The target is the crossover junction endodeoxyribonuclease of Sulfolobus islandicus rod-shaped virus 1: MNIRQSGKYYEYKTLEILEKNGFKALRIPVSGTGKQALPDLIATKNNTIYPIEVKSTSKDVVTVRNFQIEKLFKFCEIFNFCECHPLVTVYYKKYKIVIVYELSQDVRTKEKIKFKYGINS

The starting binder is a nanobody of 121 residues: EVQLVESGGGLVQPGGSLTLSCAASGSTFNIFQMAWYRQAPGKKRELVAGIYNDGSANYMDSVKGRFTISRDNAKNSVYLQMNSLRAEDTAVYYCTAHKMRGSDGPAHQYWGQGTLVTVSS

Predicted starting complex, target first:
């Protein structure tokens, strides 16, 4: 088993890529006793805070459950003095690329959200 | 909206070289990443090379050492220098741009129309 392929590895890989693209970012380590759900990463660029859920997949698609999305929106509720936009990032292992998906409010009513690689809008 | 125009494809002998170019136009602010993909007949699309805003690049294993991606941020253009071409490099090559979502609609990734590269003796 390749330990480099663990979830922590992809969080650090995503953080590196964000910094290469002008973000300041940090990883939030998991608290064993915390009552509040926290994002995997926090990033900032310009006057905006981005709470981030990090995913990786060996497939061309990933499904994200509502509770993972909702925790990001709830995190944003703390920051009423600046812009806050939740993100999902997906590391597509086959392609070795991170795609950044900015979430809109309408996804909060969905039980699951699918993100698929390579679809034109 | 972003338009991507590829050029530089053609017929080349094994061992030869080609340079592909891609110019992005339209609403090009916030382009996060540009990349080249290819699709050979009967095969799925695959990432060939990607490049971030700071100029750092990644490559699929089979093209490392032969292909070089580069970027002109002022022109929002990306280039793929392909050296030591092989028959298995024959494909339609697509330029892509990934943009963080803003006010310009739901598009997350933009694709060009493709340029054909044929490597045959």
């Amino acid at each position: 088993m390749n330990i480099r392929q663990s979830g922590k590895y992809y969080e650090y890989k995503t953080l590196e890529i964000l910094e290469k693209n002008g973000f300041k970012a940090l990883r939030i380590p998991v608290s064993g006793t915390g009552k509040q759900a926290l994002p995997d990463l926090i990033a900032t660029k310009n006057n905006t805070i981005y709470p981030i859920e990090v995913k990786s997949t060996s497939k061309d698609v990933v499904t994200v459950r509502n509770f993972q999305i909702e925790k990001l929106f709830k995190f944003c509720e703390i920051f009423n003095f600046c812009e806050c936009h939740p993100l999902v990032t997906v590391y597509y292992k086959k392609y070795k690329i991170v795609i950044v998906y900015e979430l809109s409010q309408d996804v909060r009513t969905k039980e699951k959200i699918k993100f698929k690689y390579g679809i034109n809008s | 909206e972003v338009q991507l125009v590829e050029s530089g494809g053609g017929l080349v002998q094994p061992g030869g070289s080609l340079t592909l170019s891609c110019a992005a136009s339209g609403s090009t602010f916030n382009i996060f990443q540009m990349a080249w993909y290819r699709q050979a007949p009967g095969k799925k699309r695959e990432l060939v090379a990607g490049i971030y805003n700071d100029g750092s690049a990644n490559y699929m294993d089979s093209v490392k050492g032969r292909f070089t991606i580069s970027r002109d941020n002022a022109k929002n253009s990306v280039y793929l220098q392909m050296n030591s071409l092989r028959a298995e490099d024959t494909a339609v090559y697509y330029c892509t741009a990934h943009k963080m979502r803003g006010s310009d609609g739901p598009a997350h990734q933009y694709w060009g129309q493709g340029t054909l590269v044929t490597v045959s003796s």

The site of interest lies around target residues 95 to 102, mostly a strand, flanked by the helix carrying I17 and N21 and the loop from Y117 to N120. Numbering runs sequentially along each chain, without an antibody scheme. Every structure and outcome here is a computed view of the interface, not a laboratory measurement. The starting nanobody, our first running best, has no reliable placement on the target.

## Round 1: S56T and Q109D

How would binding shift if the binder took on S56T in CDR2, adding a methyl group, and Q109D in CDR3, adding a negative charge? Neither old residue has dependable contacts.

It would probably stay just as poor. The nanobody remains unplaced, and neither mutation is kept.

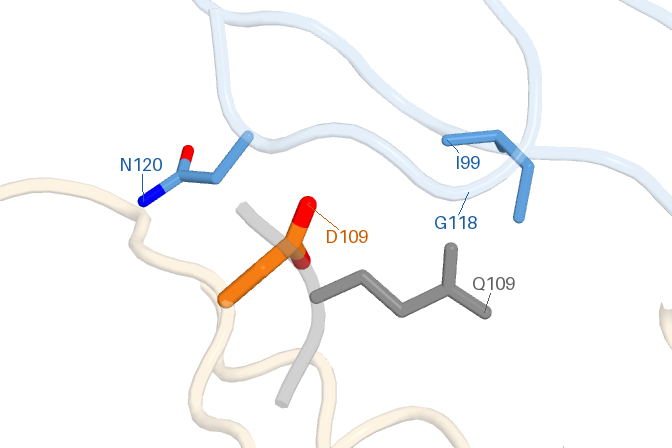
Binder mutation Q109D is shown with the old side chain in gray, the new one in orange, and target I99, G118 and N120 in blue. Throughout, dashed lines are the polar contacts of just the one model drawn; only those that persist from model to model count as bonds in the text.

## Round 2: N58W

Is N58W, which trades a small CDR2 amide for a broad aromatic ring, a good or bad idea for binding?

Neither, really: predicted binding stays equally weak. The extra surface does not settle the binder, so N58 stays.

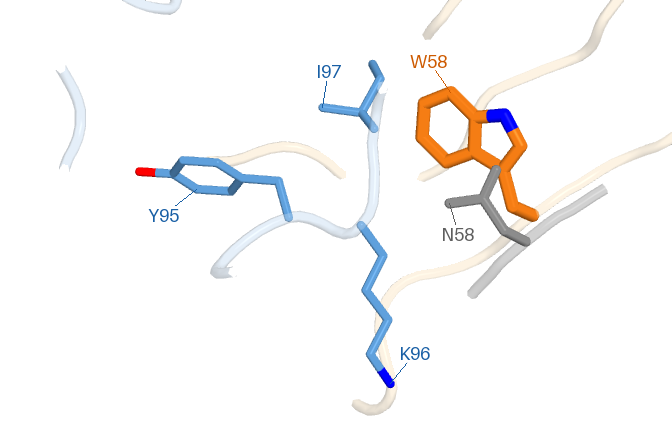
Binder mutation N58W appears with target Y95, K96 and I97.

## Round 3: D54Y and H98F

Were the binder to carry D54Y in CDR2 and H98F in CDR3, both adding hydrophobic surface, how would it fare against the running best?

Likely just as poorly. There are still no trustworthy contacts to interpret, and both mutations are dropped.

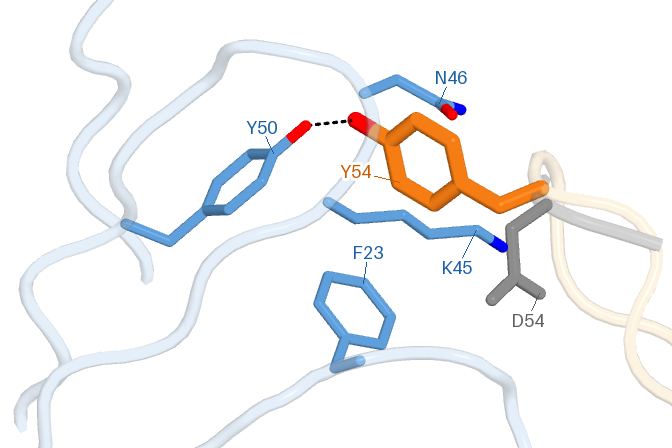
D54Y is shown with target F23, K45, N46 and Y50, the old binder laid onto the new pose.

## Round 4: R101N

How would binding change with R101N, which replaces a long, positive CDR3 side chain with a short, neutral one?

It would probably remain as weak as before. The placement is still uncertain, and the binder keeps R101.

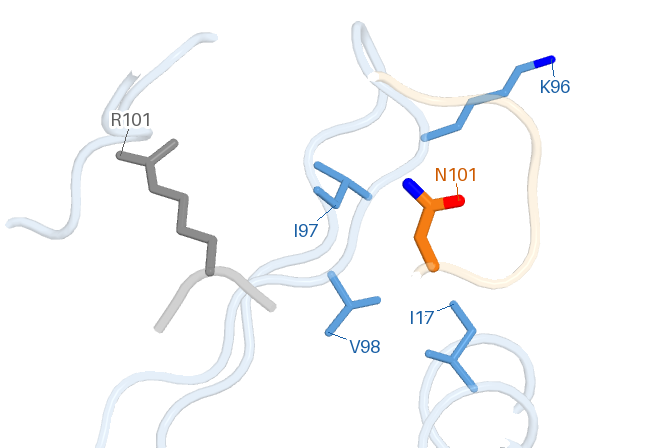
R101N is shown with target I17, K96, I97 and V98, the old binder superimposed on the new pose.

## Round 5: D54Q and M100L

D54Q removes a charge from CDR2, and M100L swaps a flexible CDR3 methionine for a branched leucine. Good idea or bad?

Neither, as the prediction is equally poor. No definite interface emerges, and the starting sequence stands.

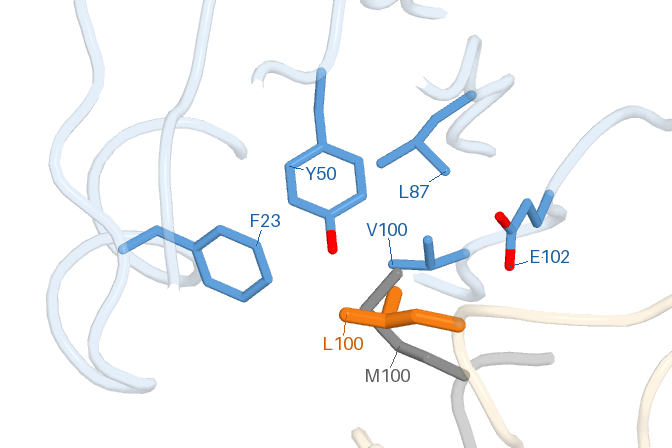
Binder mutation M100L appears with target F23, L87, V100 and E102.

## Round 6: M100I and R101Q

Were CDR3 to carry the stiffer isoleucine of M100I beside the neutral amide of R101Q, how would the binder compare?

Likely on par with the weak running best. It again finds no clear seat, and the pair is discarded.

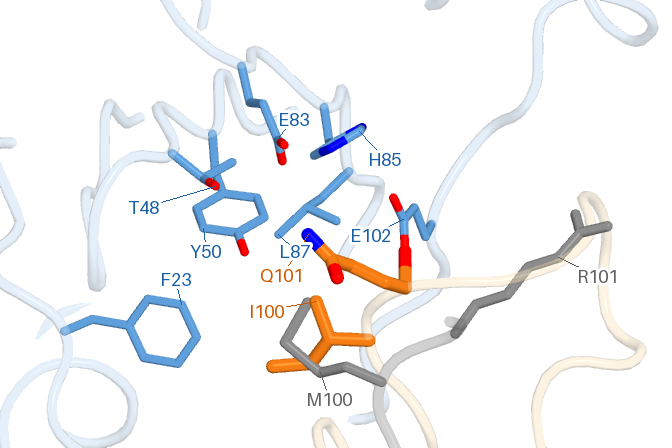
Binder mutations M100I and R101Q appear with target F23, H85, L87 and E102.

## Round 7: M100I and Q109L

How would binding shift if M100I came with Q109L, which makes CDR3 more hydrophobic?

It would probably stay about the same. The pose remains unresolved, and nothing carries forward.

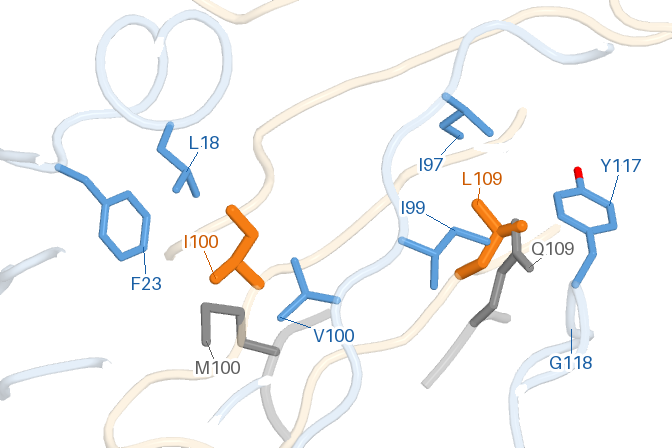
Binder mutations Q109L and M100I appear with target F23, I99, V100 and Y117.

## Round 8: Q33F and M100I

What about M100I with Q33F, which puts an aromatic ring in place of a polar CDR1 side chain: helpful or harmful? Neither old residue has an established partner.

Helpful: predicted binding improves greatly, and this becomes the running best. The nanobody now has a well-defined pose. Its F33 rests against target I97 and I99, while its I100 meets target F23 and V100 and makes a backbone-to-backbone hydrogen bond with target E102.

Both side chains plausibly help by covering hydrophobic surface on the strand. M100I brought no gain with other partners, which points toward F33 or the combination, but neither mutation is tested alone.

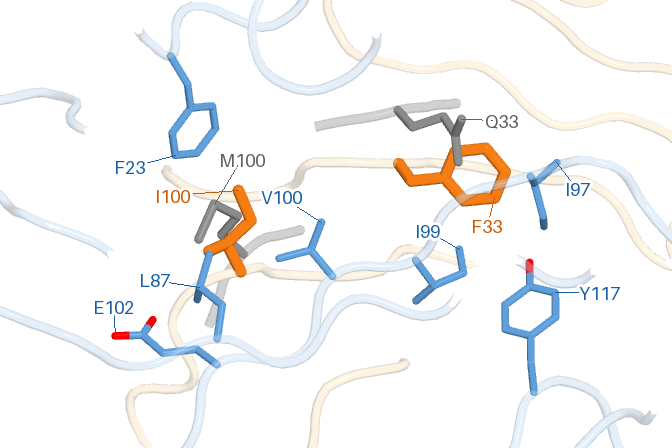
Binder mutations Q33F and M100I appear with target F23, I97, I99, V100 and E102.

## Round 9: G102P

Binder G102, in CDR3, only grazes target E102. Were G102P to stiffen the loop there, how would the design fare?

Likely about as well as the running best, so glycine stays. Proline also just brushes target E102. Elsewhere, binder W111 gains contact with target N120, binder I100 loses target F23, and binder K44 approaches the similarly charged target K94. These changes may roughly cancel.

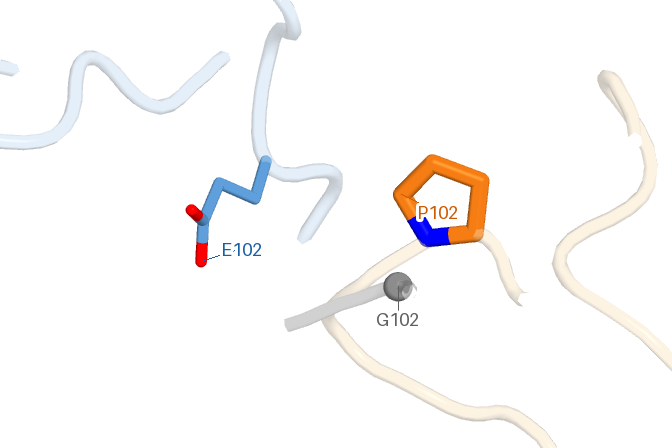
Binder mutation G102P appears with target E102.

## Round 10: S56T and P106S

How would binding respond to S56T and P106S? Binder S56 in CDR2 skims target K20, and binder P106 in CDR3 skims target S104.

It would probably strengthen, and both mutations join the running best. Binder T56 still only skims target K20, S106 has no lasting partner, and I100 loses its contact with target F23. The contacts do not explain the gain. Removing proline might relax CDR3, but the two effects cannot be separated.

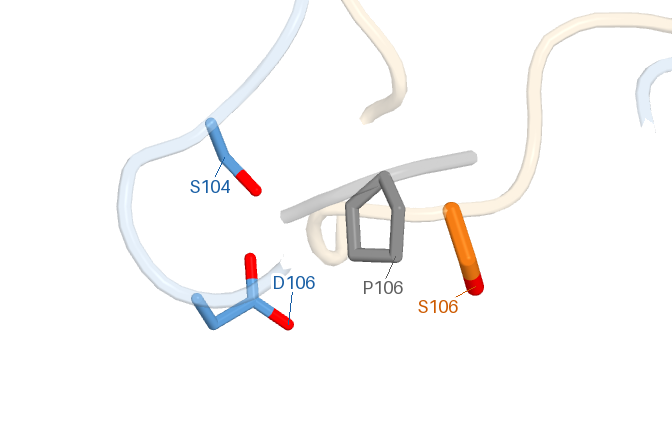
Binder mutation P106S appears with target S104 and D106.

## Round 11: F32N and G105S

Binder F32 in CDR1 lies against target I17, N21 and V100, while G105 in CDR3 scarcely reaches target S104. Are F32N and G105S a good or bad idea?

A bad one, by the prediction: binding drops sharply, and both are rejected. The defined pose disappears. A small, polar asparagine probably cannot fill the space between helix and strand as the ring does, though losing glycine's flexibility may also matter.

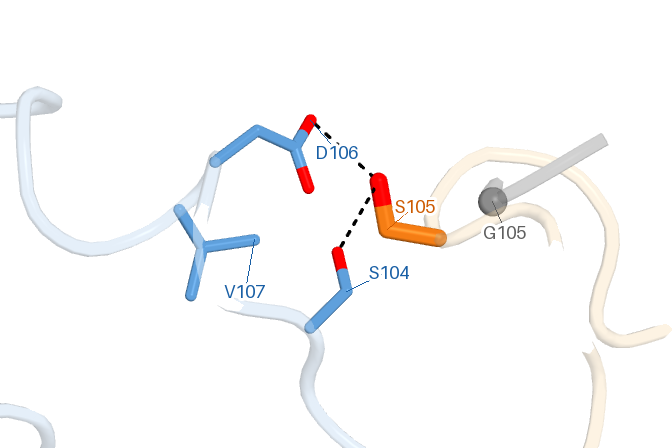
Binder mutation G105S appears with target S104, D106 and V107.

## Round 12: Y52I and R101F

Binder Y52 in CDR2 leans on target I17 and hydrogen-bonds to the backbone of target V98. Binder R101 lies along target E102 and forms a salt bridge with it. Were the binder to carry Y52I and R101F, how would it compare?

Likely far worse, so the running best stands. The binder can no longer be placed reliably. Isoleucine has no hydroxyl to offer, and phenylalanine has no charge, so either loss or both could be responsible.

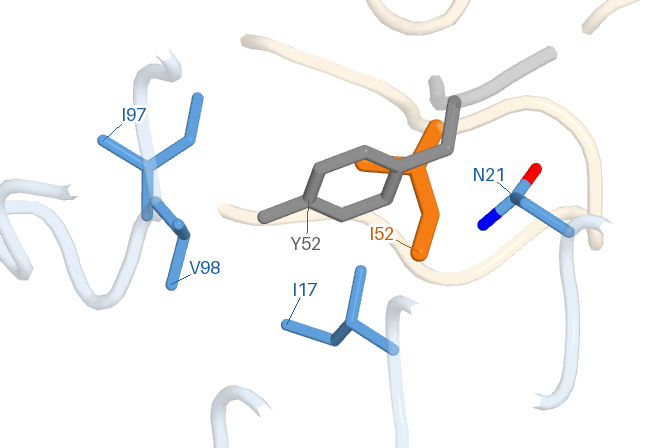
Binder mutation Y52I appears with target I17, N21, I97 and V98.

## Round 13: G102P

With T56 and S106 in place, binder G102 has no consistent target contact. How would G102P shift binding now?

It would probably weaken, though this is uncertain, and glycine is retained. Proline makes only glancing contact with target E102, which does not explain a loss. Since the same mutation was neutral in round 9, its effect may depend on the surrounding loop.

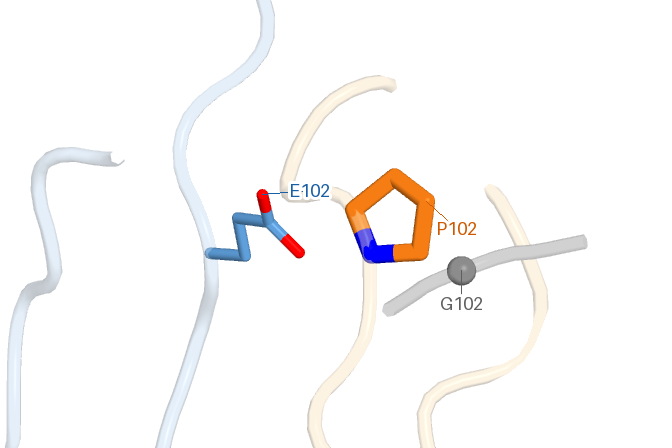
Binder mutation G102P is drawn beside target E102.

## Round 14: F33Q and A107G

Binder F33 now sits against target I97, I99 and Y117, while A107 in CDR3 has no regular partner. Would F33Q with A107G help or hurt?

It would hurt: predicted binding falls steeply, and neither is kept. The pose becomes uncertain even with I100 present. Together with round 8, this suggests that the hydrophobic patch suits phenylalanine much better than glutamine, although the new glycine could also loosen CDR3.

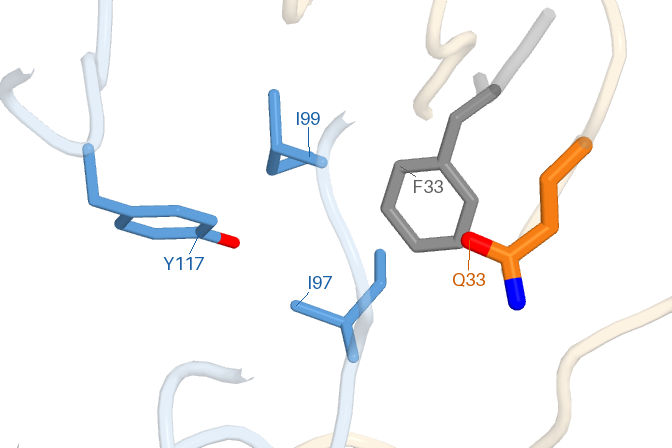
Binder mutation F33Q appears with target I97, I99 and Y117.

## Round 15: Q109W

Binder Q109 touches target Y117 and hydrogen-bonds to the backbone of target G118. Were the binder to carry Q109W, how would it fare?

Likely better, and it becomes the running best. W109 nestles against target I99, Y117, G118 and I119, hydrogen-bonds to target Y101, and uses its backbone to bond with target N120. Binder H108 gains a backbone hydrogen bond to target N120, and binder W111 bonds to the backbone of target G118. Meanwhile, binder F33 and Y37 lose their packing against target Y117 and G118, respectively.

This lone mutation earns the credit, probably because its indole offers both a broad face and a hydrogen-bond donor. Aspartate and leucine were tried here only in unplaced binders, so they make poor comparisons.

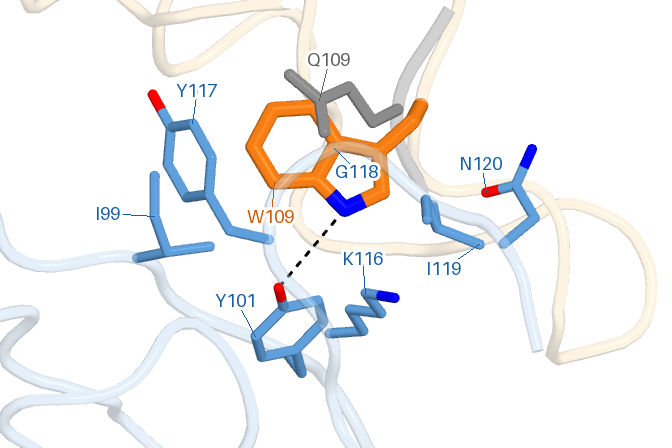
Binder mutation Q109W appears with target I99, Y101, Y117, G118, I119 and N120.

## Round 16: G102P and H108N

How would binding shift with G102P and H108N in CDR3? Binder G102 has no stable contact, while H108 rests on target Y101 and bonds through its backbone to target N120.

It would likely weaken, so both are dropped. Binder N108 keeps the backbone bond but loses the packing against target Y101, and W109 loses its hydrogen bond to that tyrosine. Binder P102 just brushes target E102. New contacts from binder R101 to target H85 and binder A107 to target N120 apparently do not compensate. A looser hold on target Y101 is a plausible cause, though proline may contribute.

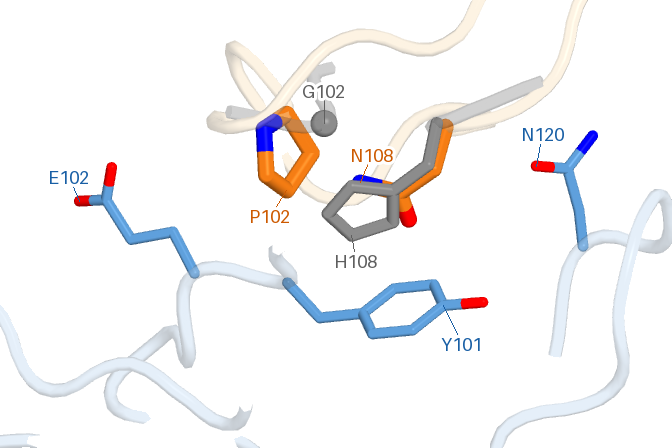
Binder mutations H108N and G102P appear with target Y101, E102 and N120.

## What the target asks of a binder

The best design comes from round 15 and carries Q33F, S56T, M100I, P106S and Q109W. It has a confidently modelled interface and is predicted to bind far better than the start.

Its sequence is: EVQLVESGGGLVQPGGSLTLSCAASGSTFNIFFMAWYRQAPGKKRELVAGIYNDGTANYMDSVKGRFTISRDNAKNSVYLQMNSLRAEDTAVYYCTAHKIRGSDGSAHWYWGQGTLVTVSS

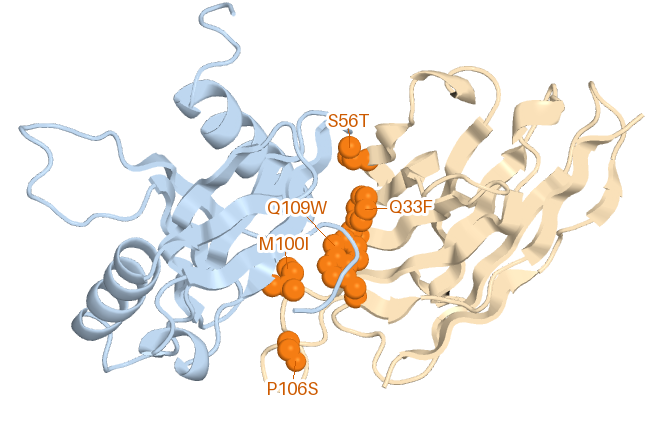
The final complex shows the target in pale blue and the binder in pale orange, with side chains that differ from the start as orange spheres.

The predictions favor hydrophobic cover along the target strand: an aromatic ring at binder position 33 over target I97 and I99, another at 32 against target N21 and V100, and a branched aliphatic side chain at 100 beside target V100. The clearest single gain is tryptophan at binder position 109, spanning that strand and the neighboring loop.

Polar contacts complete the modelled fit. Binder N58, Y52, H98 and I100 hydrogen-bond to the target backbone at K96, V98, V100 and E102, respectively. Binder R101 supplies a positive charge for target E102, and binder H108 a ring for target Y101. At the edges, binder N53 and D54 bond to target N21, while framework residues Y37 and L47 meet target Y117 and Y95.

The predictions disfavor polar amides at binder positions 32 and 33, giving up Y52 and R101 together, and shrinking H108, though each warning comes from paired mutations. Proline at binder position 102 is at best neutral. Overall, they favor keeping the aromatic cover and the hydrogen bonds along the strand, with a broad ring reaching toward the target's Y117 loop.